# Side-chain swaps in a nanobody against a Lonepinella cupin

The target is a quercetin dioxygenase-like cupin family protein from Lonepinella.

Target sequence: MKKVLSLLAITTFALAHQAIAQESSPTTVKIETGTQAGKVLTEKGRVFVNQSGTVVHGFFKAGDKMKRHNHDGYELFFTVLKGKANIVLDDKETHPINAGEILYFNGKHFINADFPEETEVLISLIKE

Starting nanobody: EVQLVESGGGLVQAGGSLRLSCVASGIDDPLYPMAWYRQPPGNERDWVATILGDRTSYADSVKGRFTVSRDNAKNTLYLQMNSLEPEDTATYYCWDMSDMIWGQGTLVTVSS

Predicted complex (target, then binder):
Amino acid sequence: MKKVLSLLAITTFALAHQAIAQESSPTTVKIETGTQAGKVLTEKGRVFVNQSGTVVHGFFKAGDKMKRHNHDGYELFFTVLKGKANIVLDDKETHPINAGEILYFNGKHFINADFPEETEVLISLIKE
Amino acid sequence: EVQLVESGGGLVQAGGSLRLSCVASGIDDPLYPMAWYRQPPGNERDWVATILGDRTSYADSVKGRFTVSRDNAKNTLYLQMNSLEPEDTATYYCWDMSDMIWGQGTLVTVSS
């Protein structure tokens, strides 16, 4: 009796489920560790995202640029792991950042950057 | 590989509306953080809007007229453009900060 009703209920739940999935809800990207407590992350891209923030592992070629934008409502930690980033805040405040260095700034400020050499970064965006 | 494909551009009269879409492929997870940029003819790409989590921000020139949103189930970023003006004429690009990639762009032409 439940399995015959579950075909009809599946159709009803599927419609409701699709409607719920289309709502504006926070999305979490979780790192799958399987049976281990931790995982070494080496790949390009977003390595973590939840309601509290985002961590991005970025790779830039020499001559690449990051165009002007901001992330209002977040604190930013721009870490250079390898290479060099020439960061500009609010079109005027210049910060050359070398490997091993971290630039902090509040996300209300606009950032643009250029990368004079091959550069690897870790960008942490923490919700205020 | 991650790819971004913009669509929804076209010719529209001043005062009109248009909704742009940016579909991400090659990703199994949601699009964060994302931005819209636009490149007016003969000019550099200019920032339009950013979305990250539940936070959005907009360039002053588009505030109150443009709205960025996303549909996580479809891996799609939207830009709703209202009260369009001739100076909104540009190729519109979406940008994925996580993978540092651009879409191919979609042309919006606003006639007076």

Numbering is sequential along each chain, not by an antibody scheme. All structures and changes in binding here come from computation, not measurement.

The binder's CDR2 sits against target Y74, with L52 also reaching target T54 and L125, and D54 forming a salt bridge to target K127. Binder D29 in CDR1 and D96 in CDR3 both pair with target R46, while binder W95 rests on target M66 and H69. The framework takes part too: Y37, R45 and W102 gather around target K67, and W47 covers target H69 and F110.

## 1. Y32M and D54L

Together, Y32M and D54L are expected to hurt badly. Binder Y32 lies against target T27, and leucine cannot keep the D54 salt bridge to target K127. This design has no reliable pose, so neither swap can be singled out.

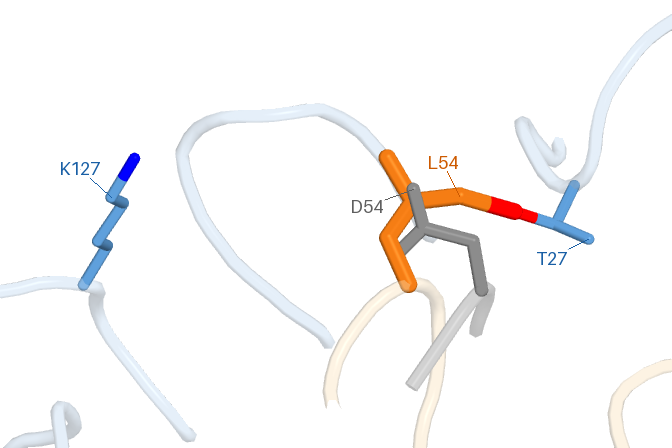
D54L with target T27 and K127, showing the old side chain in gray, the new in orange and target residues in blue. In every panel, a dashed line is a polar contact in that particular model; the text counts only contacts that most of the models share.

## 2. P33H and S57V

P33H with S57V gives a much poorer predicted binder. Binder P33 has no steady contact but may shape CDR1, and valine lacks the hydroxyl that lets S57 hydrogen-bond to target N70. The new side chains cannot be placed with confidence.

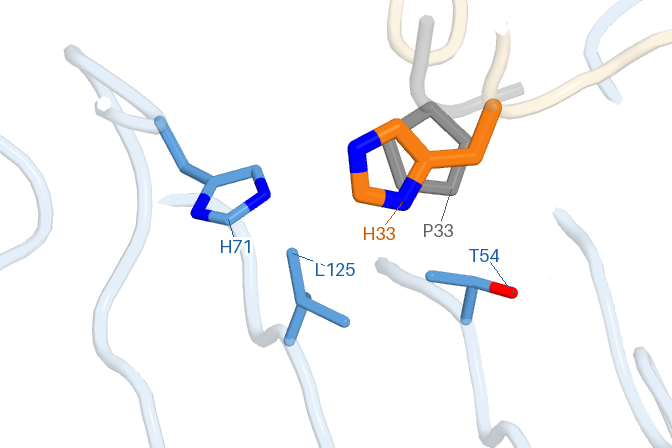
P33H with target T54, H71 and L125.

## 3. I27V and G53Y

I27V and G53Y are expected to help, and both enter the incumbent, the best design so far. Binder position 27 has no steady contact before or after. Where binder G53 only grazes target Y74, tyrosine spreads over target P26, T27, V49, N50 and Q51 and hydrogen-bonds to the Q51 backbone. Filling this space plausibly helps, though neither swap is tested alone.

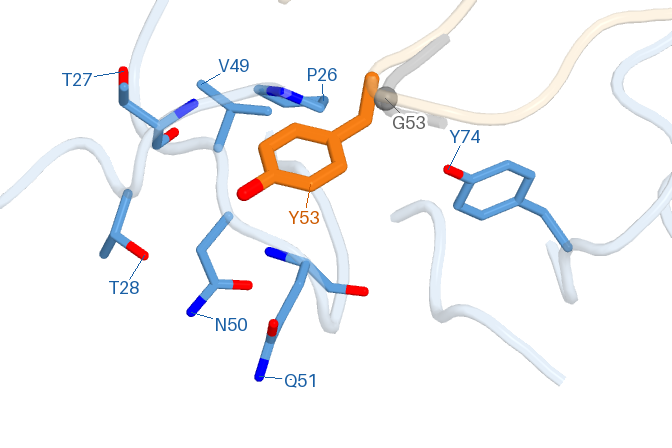
G53Y with target P26, T27, V49, N50 and Q51, the old binder overlaid on the new pose.

## 4. L52I and Y53D

With L52I and Y53D, predicted binding falls far below the incumbent's, and the pose is uncertain. Binder L52 nestles against target Y74 and L125, where isoleucine's earlier branch may fit poorly. Aspartate also puts a short, charged group in place of the broad Y53 ring.

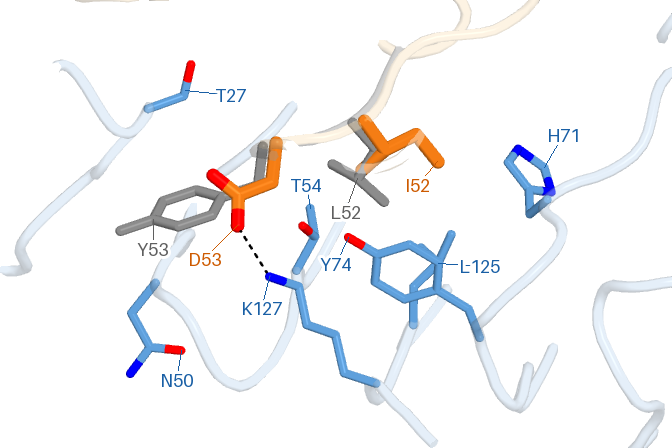
Y53D and L52I with target T27, N50, Y74 and L125.

## 5. W95S and S98T

The W95S and S98T design is a far poorer predicted binder. Serine is probably too small to replace the W95 ring on target M66 and H69, while threonine adds a methyl where binder S98 meets target G45. No dependable pose shows the consequences.

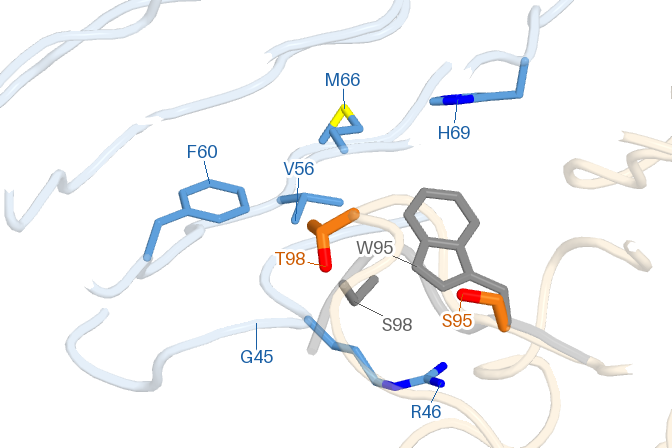
S98T and W95S, overlaid on the earlier pose, with target G45, M66 and H69.

## 6. L52K and Y53S

L52K and Y53S are expected to hurt greatly. Lysine brings charge to the binder's nonpolar contact with target L125, and serine lacks tyrosine's reach toward target P26 and V49. Either could explain why the design finds no convincing pose.

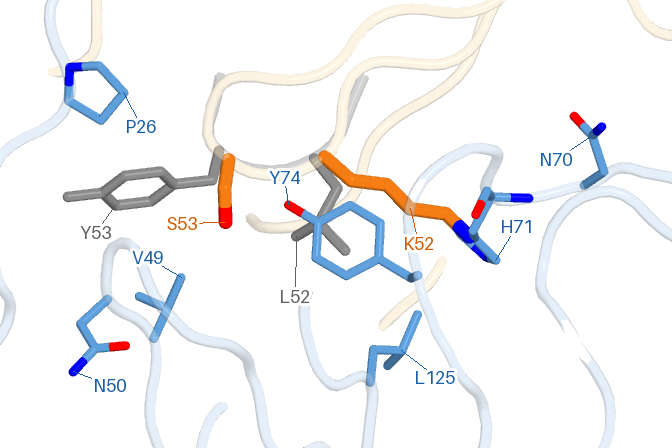
Y53S and L52K, overlaid on the earlier pose, with target P26, V49, Y74 and L125.

## 7. L31F and D54G

Predicted binding drops steeply with L31F and D54G. Phenylalanine may crowd the spot where binder L31 touches target V49, although the new geometry is unresolved. As in design 1, the charge partner of target K127 is removed, which suggests that salt bridge matters.

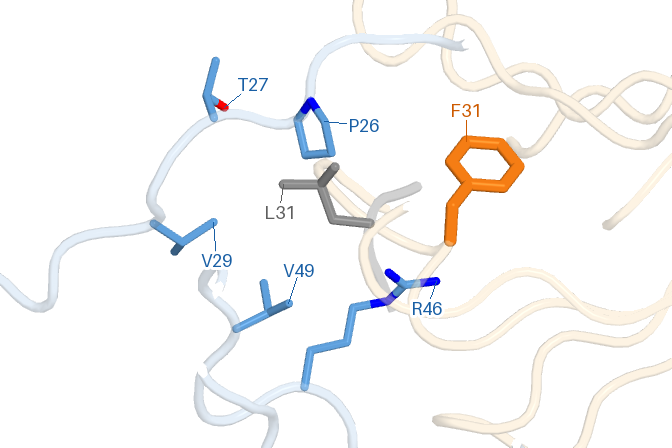
L31F, overlaid on the earlier pose, with target T27, V29 and V49.

## 8. L31I and L52G

L31I plus L52G makes a much poorer predicted binder, with no trustworthy pose. The first swap only reshapes a side chain beside target V49. The second removes the one resting on target Y74 and L125, chemically the more drastic change.

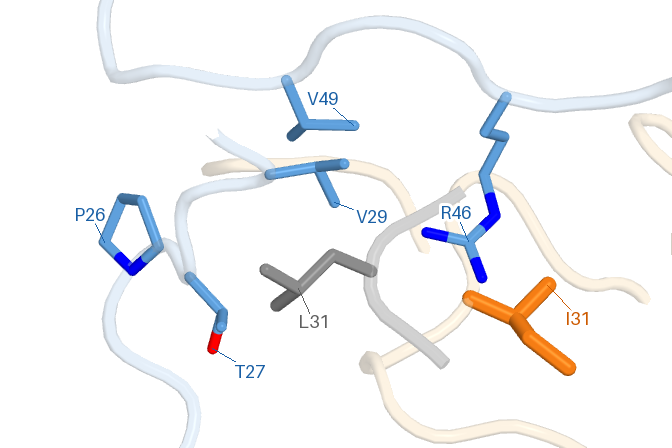
L31I with target T27, V29 and V49.

## 9. L52V and Y53K

A large loss is expected from L52V and Y53K. Valine may fall short of target L125, and flexible lysine offers no flat ring to target V49 through Q51. Both readings rest on the incumbent's contacts, since the new ones are uncertain.

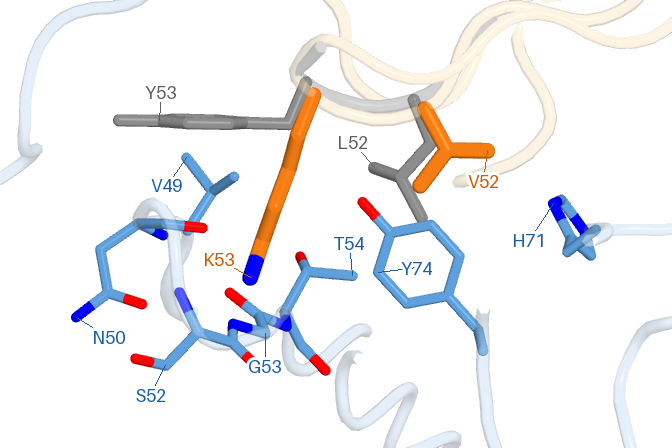
Y53K and L52V, overlaid on the earlier pose, with target V49, N50, T54 and Y74.

## 10. Y53I and D96Y

Y53I and D96Y are expected to hurt severely, and the binder cannot be placed reliably. Isoleucine's side chain cannot hydrogen-bond to target Q51, and tyrosine at binder position 96 lacks the charge that pairs with target R46 in the starting design.

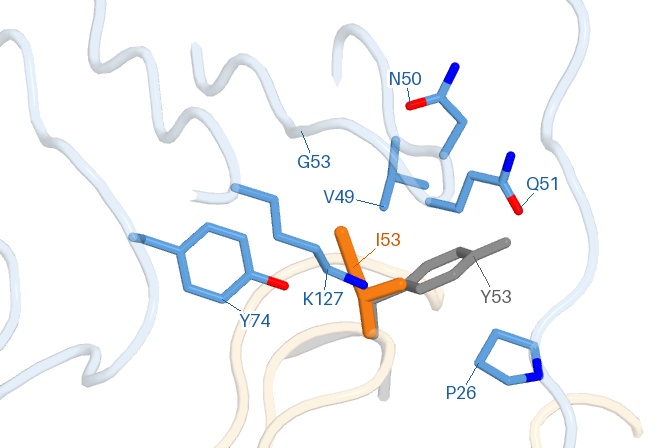
Y53I, overlaid on the earlier pose, with target P26, V49, N50 and Q51.

## 11. T50D and W95M

Combining T50D and W95M yields a far poorer predicted binder with no settled pose. Binder T50 lightly brushes target H69, N70 and H71, where a partly buried charge could be costly. As in design 5, the ring on target M66 and H69 is gone.

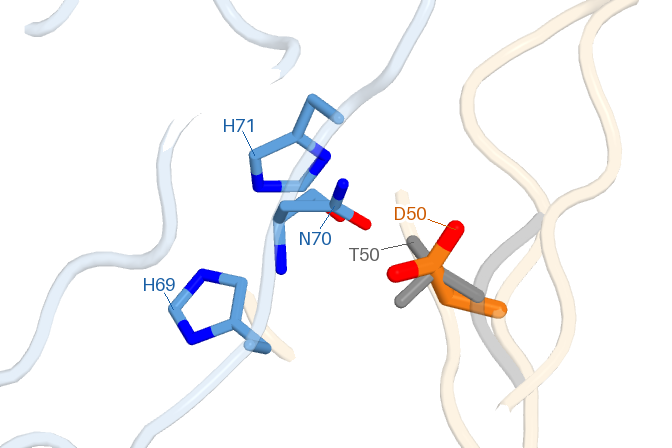
T50D, overlaid on the earlier pose, with target H69, N70 and H71.

## 12. Y53R and R55Y

Y53R with R55Y is expected to hurt a great deal, leaving the pose in doubt. Binder R55 sits near the like charge of target K127, but it also leans on target Y74 and hydrogen-bonds to the target G73 backbone. Giving up that arginine and the Y53 ring may outweigh any relief from repulsion.

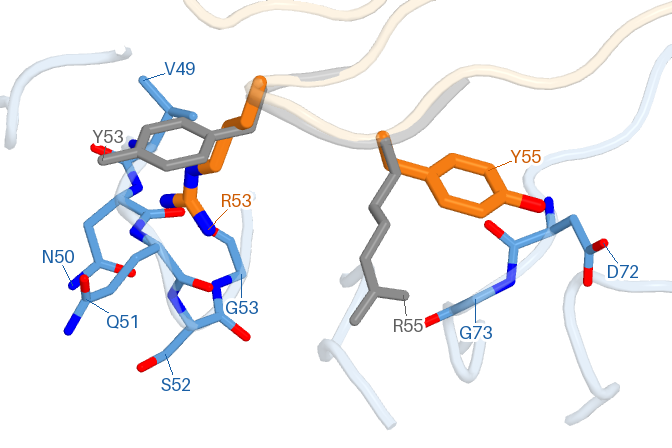
Y53R and R55Y, overlaid on the earlier pose, with target N50, Q51, D72 and G73.

## 13. Y32G and Y53H

Y32G and Y53H produce a better predicted binder, which becomes the incumbent. Binder position 32 only skims target R46 either way. H53 hydrogen-bonds to target Y74 and the N50 backbone while lying against target G53 and Y74, so a compact polar ring seems to suit this site. The pose also shifts, bringing binder P33 onto target T54 and binder S98 onto target R46. Either swap could contribute.

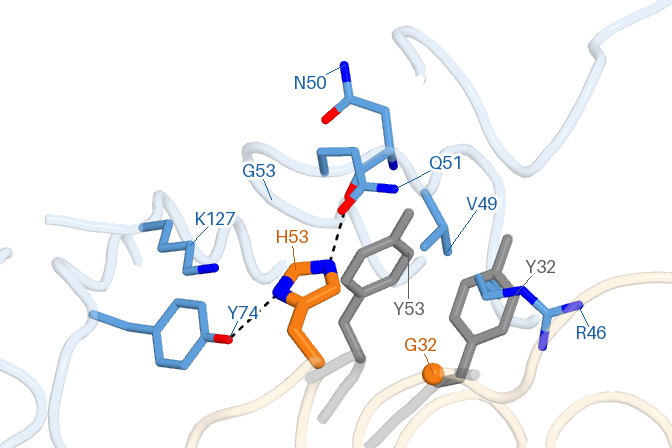
Y53H and Y32G with target R46, N50, G53 and Y74.

## 14. P33L and D99Y

P33L and D99Y leave predicted binding far weaker. Binder L33 keeps proline's contacts with target H71 and L125 but loses T54. Binder Y99 meets target G45 and makes a backbone hydrogen bond to target K44, and binder H53 gains target V49. Losing proline's fit and rigidity may outweigh these additions.

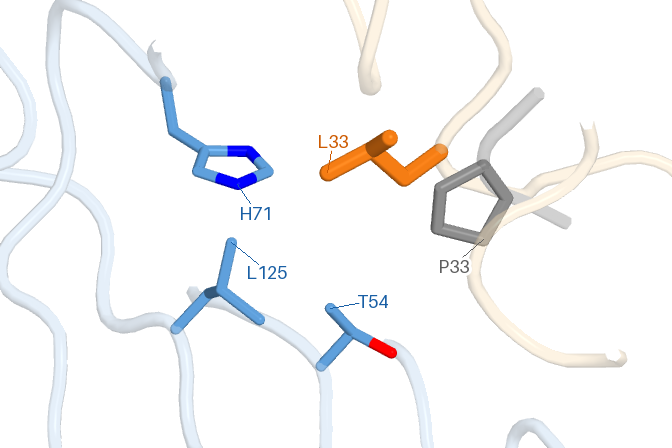
P33L with target T54, H71 and L125.

## 15. D29Y and L52I

D29Y and L52I are expected to hurt sharply. Binder position 29 loses touch with target V29. I52 meets target H71 and Y74 but gives up T54, L125 and the backbone hydrogen bond to Y74. In the shifted pose, binder H53 leaves target G53 and Y74 for P26, V49 and N50, suggesting that even a leucine isomer may unsettle CDR2.

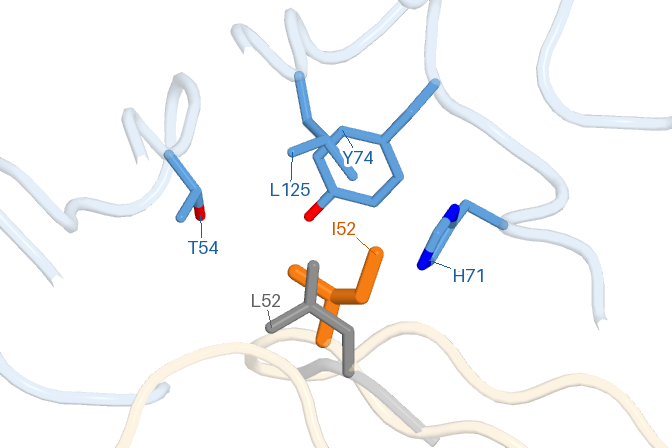
L52I with target T54, H71, Y74 and L125.

## 16. Y58M and D99Y

Y58M and D99Y are expected to help, and both join the incumbent. Binder position 58 has no steady contact with either side chain. Y99 rests on target G45, which D99 hardly reaches, and binder S57 gains a hydrogen bond to the target D72 backbone. The credit cannot be divided, but tolerance of D99Y here points to P33L as the liability in design 14.

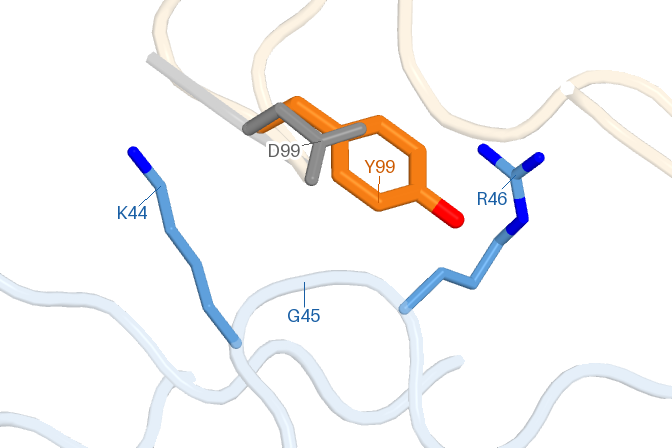
D99Y with target K44, G45 and R46.

## 17. R55N and Y99K

R55N with Y99K is a poorer predicted binder, so the incumbent stays. Binder N55 hydrogen-bonds to target K127 instead of the G73 backbone, while binder K99 keeps target G45 and bonds to the K44 backbone. The pose shifts, separating binder D54 from target K127 and binder S98 from target R46. Those losses may cost more than the new bonds return.

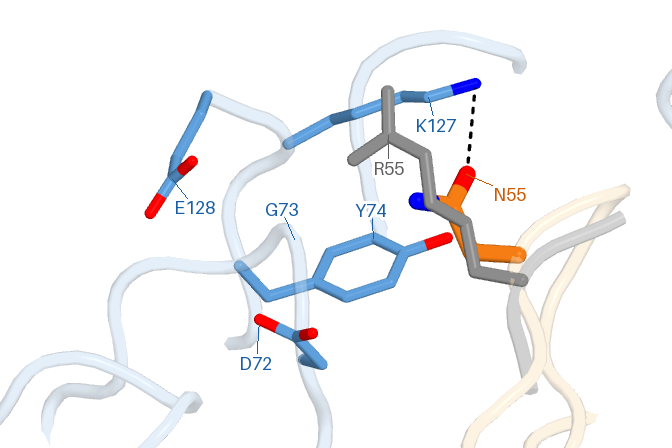
R55N with target G73, Y74 and K127.

## The final design

Design 16 is the best overall and a far better predicted binder than the start, with a confidently modelled interface. It carries I27V, Y32G, G53H, Y58M and D99Y.

Final sequence: EVQLVESGGGLVQAGGSLRLSCVASGVDDPLGPMAWYRQPPGNERDWVATILHDRTSMADSVKGRFTVSRDNAKNTLYLQMNSLEPEDTATYYCWDMSYMIWGQGTLVTVSS

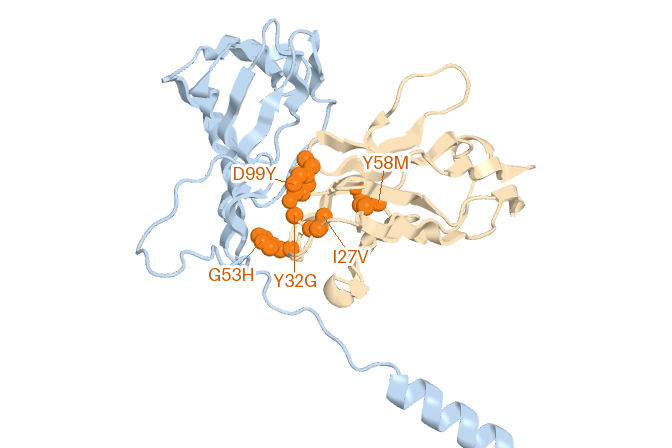
The whole final complex, with the target pale blue, the binder pale orange and side chains that differ from the start as orange spheres.

## What this target wants

Because the swaps come in pairs, preferences at single positions are inferences. The predictions favor a CDR2 fitted around target Y74: leucine at 52 reaching target T54 and L125, a hydrogen-bonding ring such as histidine at 53, an acid at 54 for target K127, and arginine at 55 for the target G73 backbone. Small hydroxyl side chains at binder 50 and 57 suit target N70.

Elsewhere, they favor binder P33 against target T54, D29 and S98 beside target R46, and the large W95 ring on target M66 and H69. Tyrosine is accommodated at binder 99. Framework Y37, R45, W47 and W102 stay against the target's K67 to N70 stretch, although no swap tests them.

The changes to avoid are those that recur in much poorer predicted binders: replacing L52, even with another aliphatic residue, putting a nonaromatic side chain in place of the ring at 53, removing the D54 charge, shrinking W95 or giving up P33.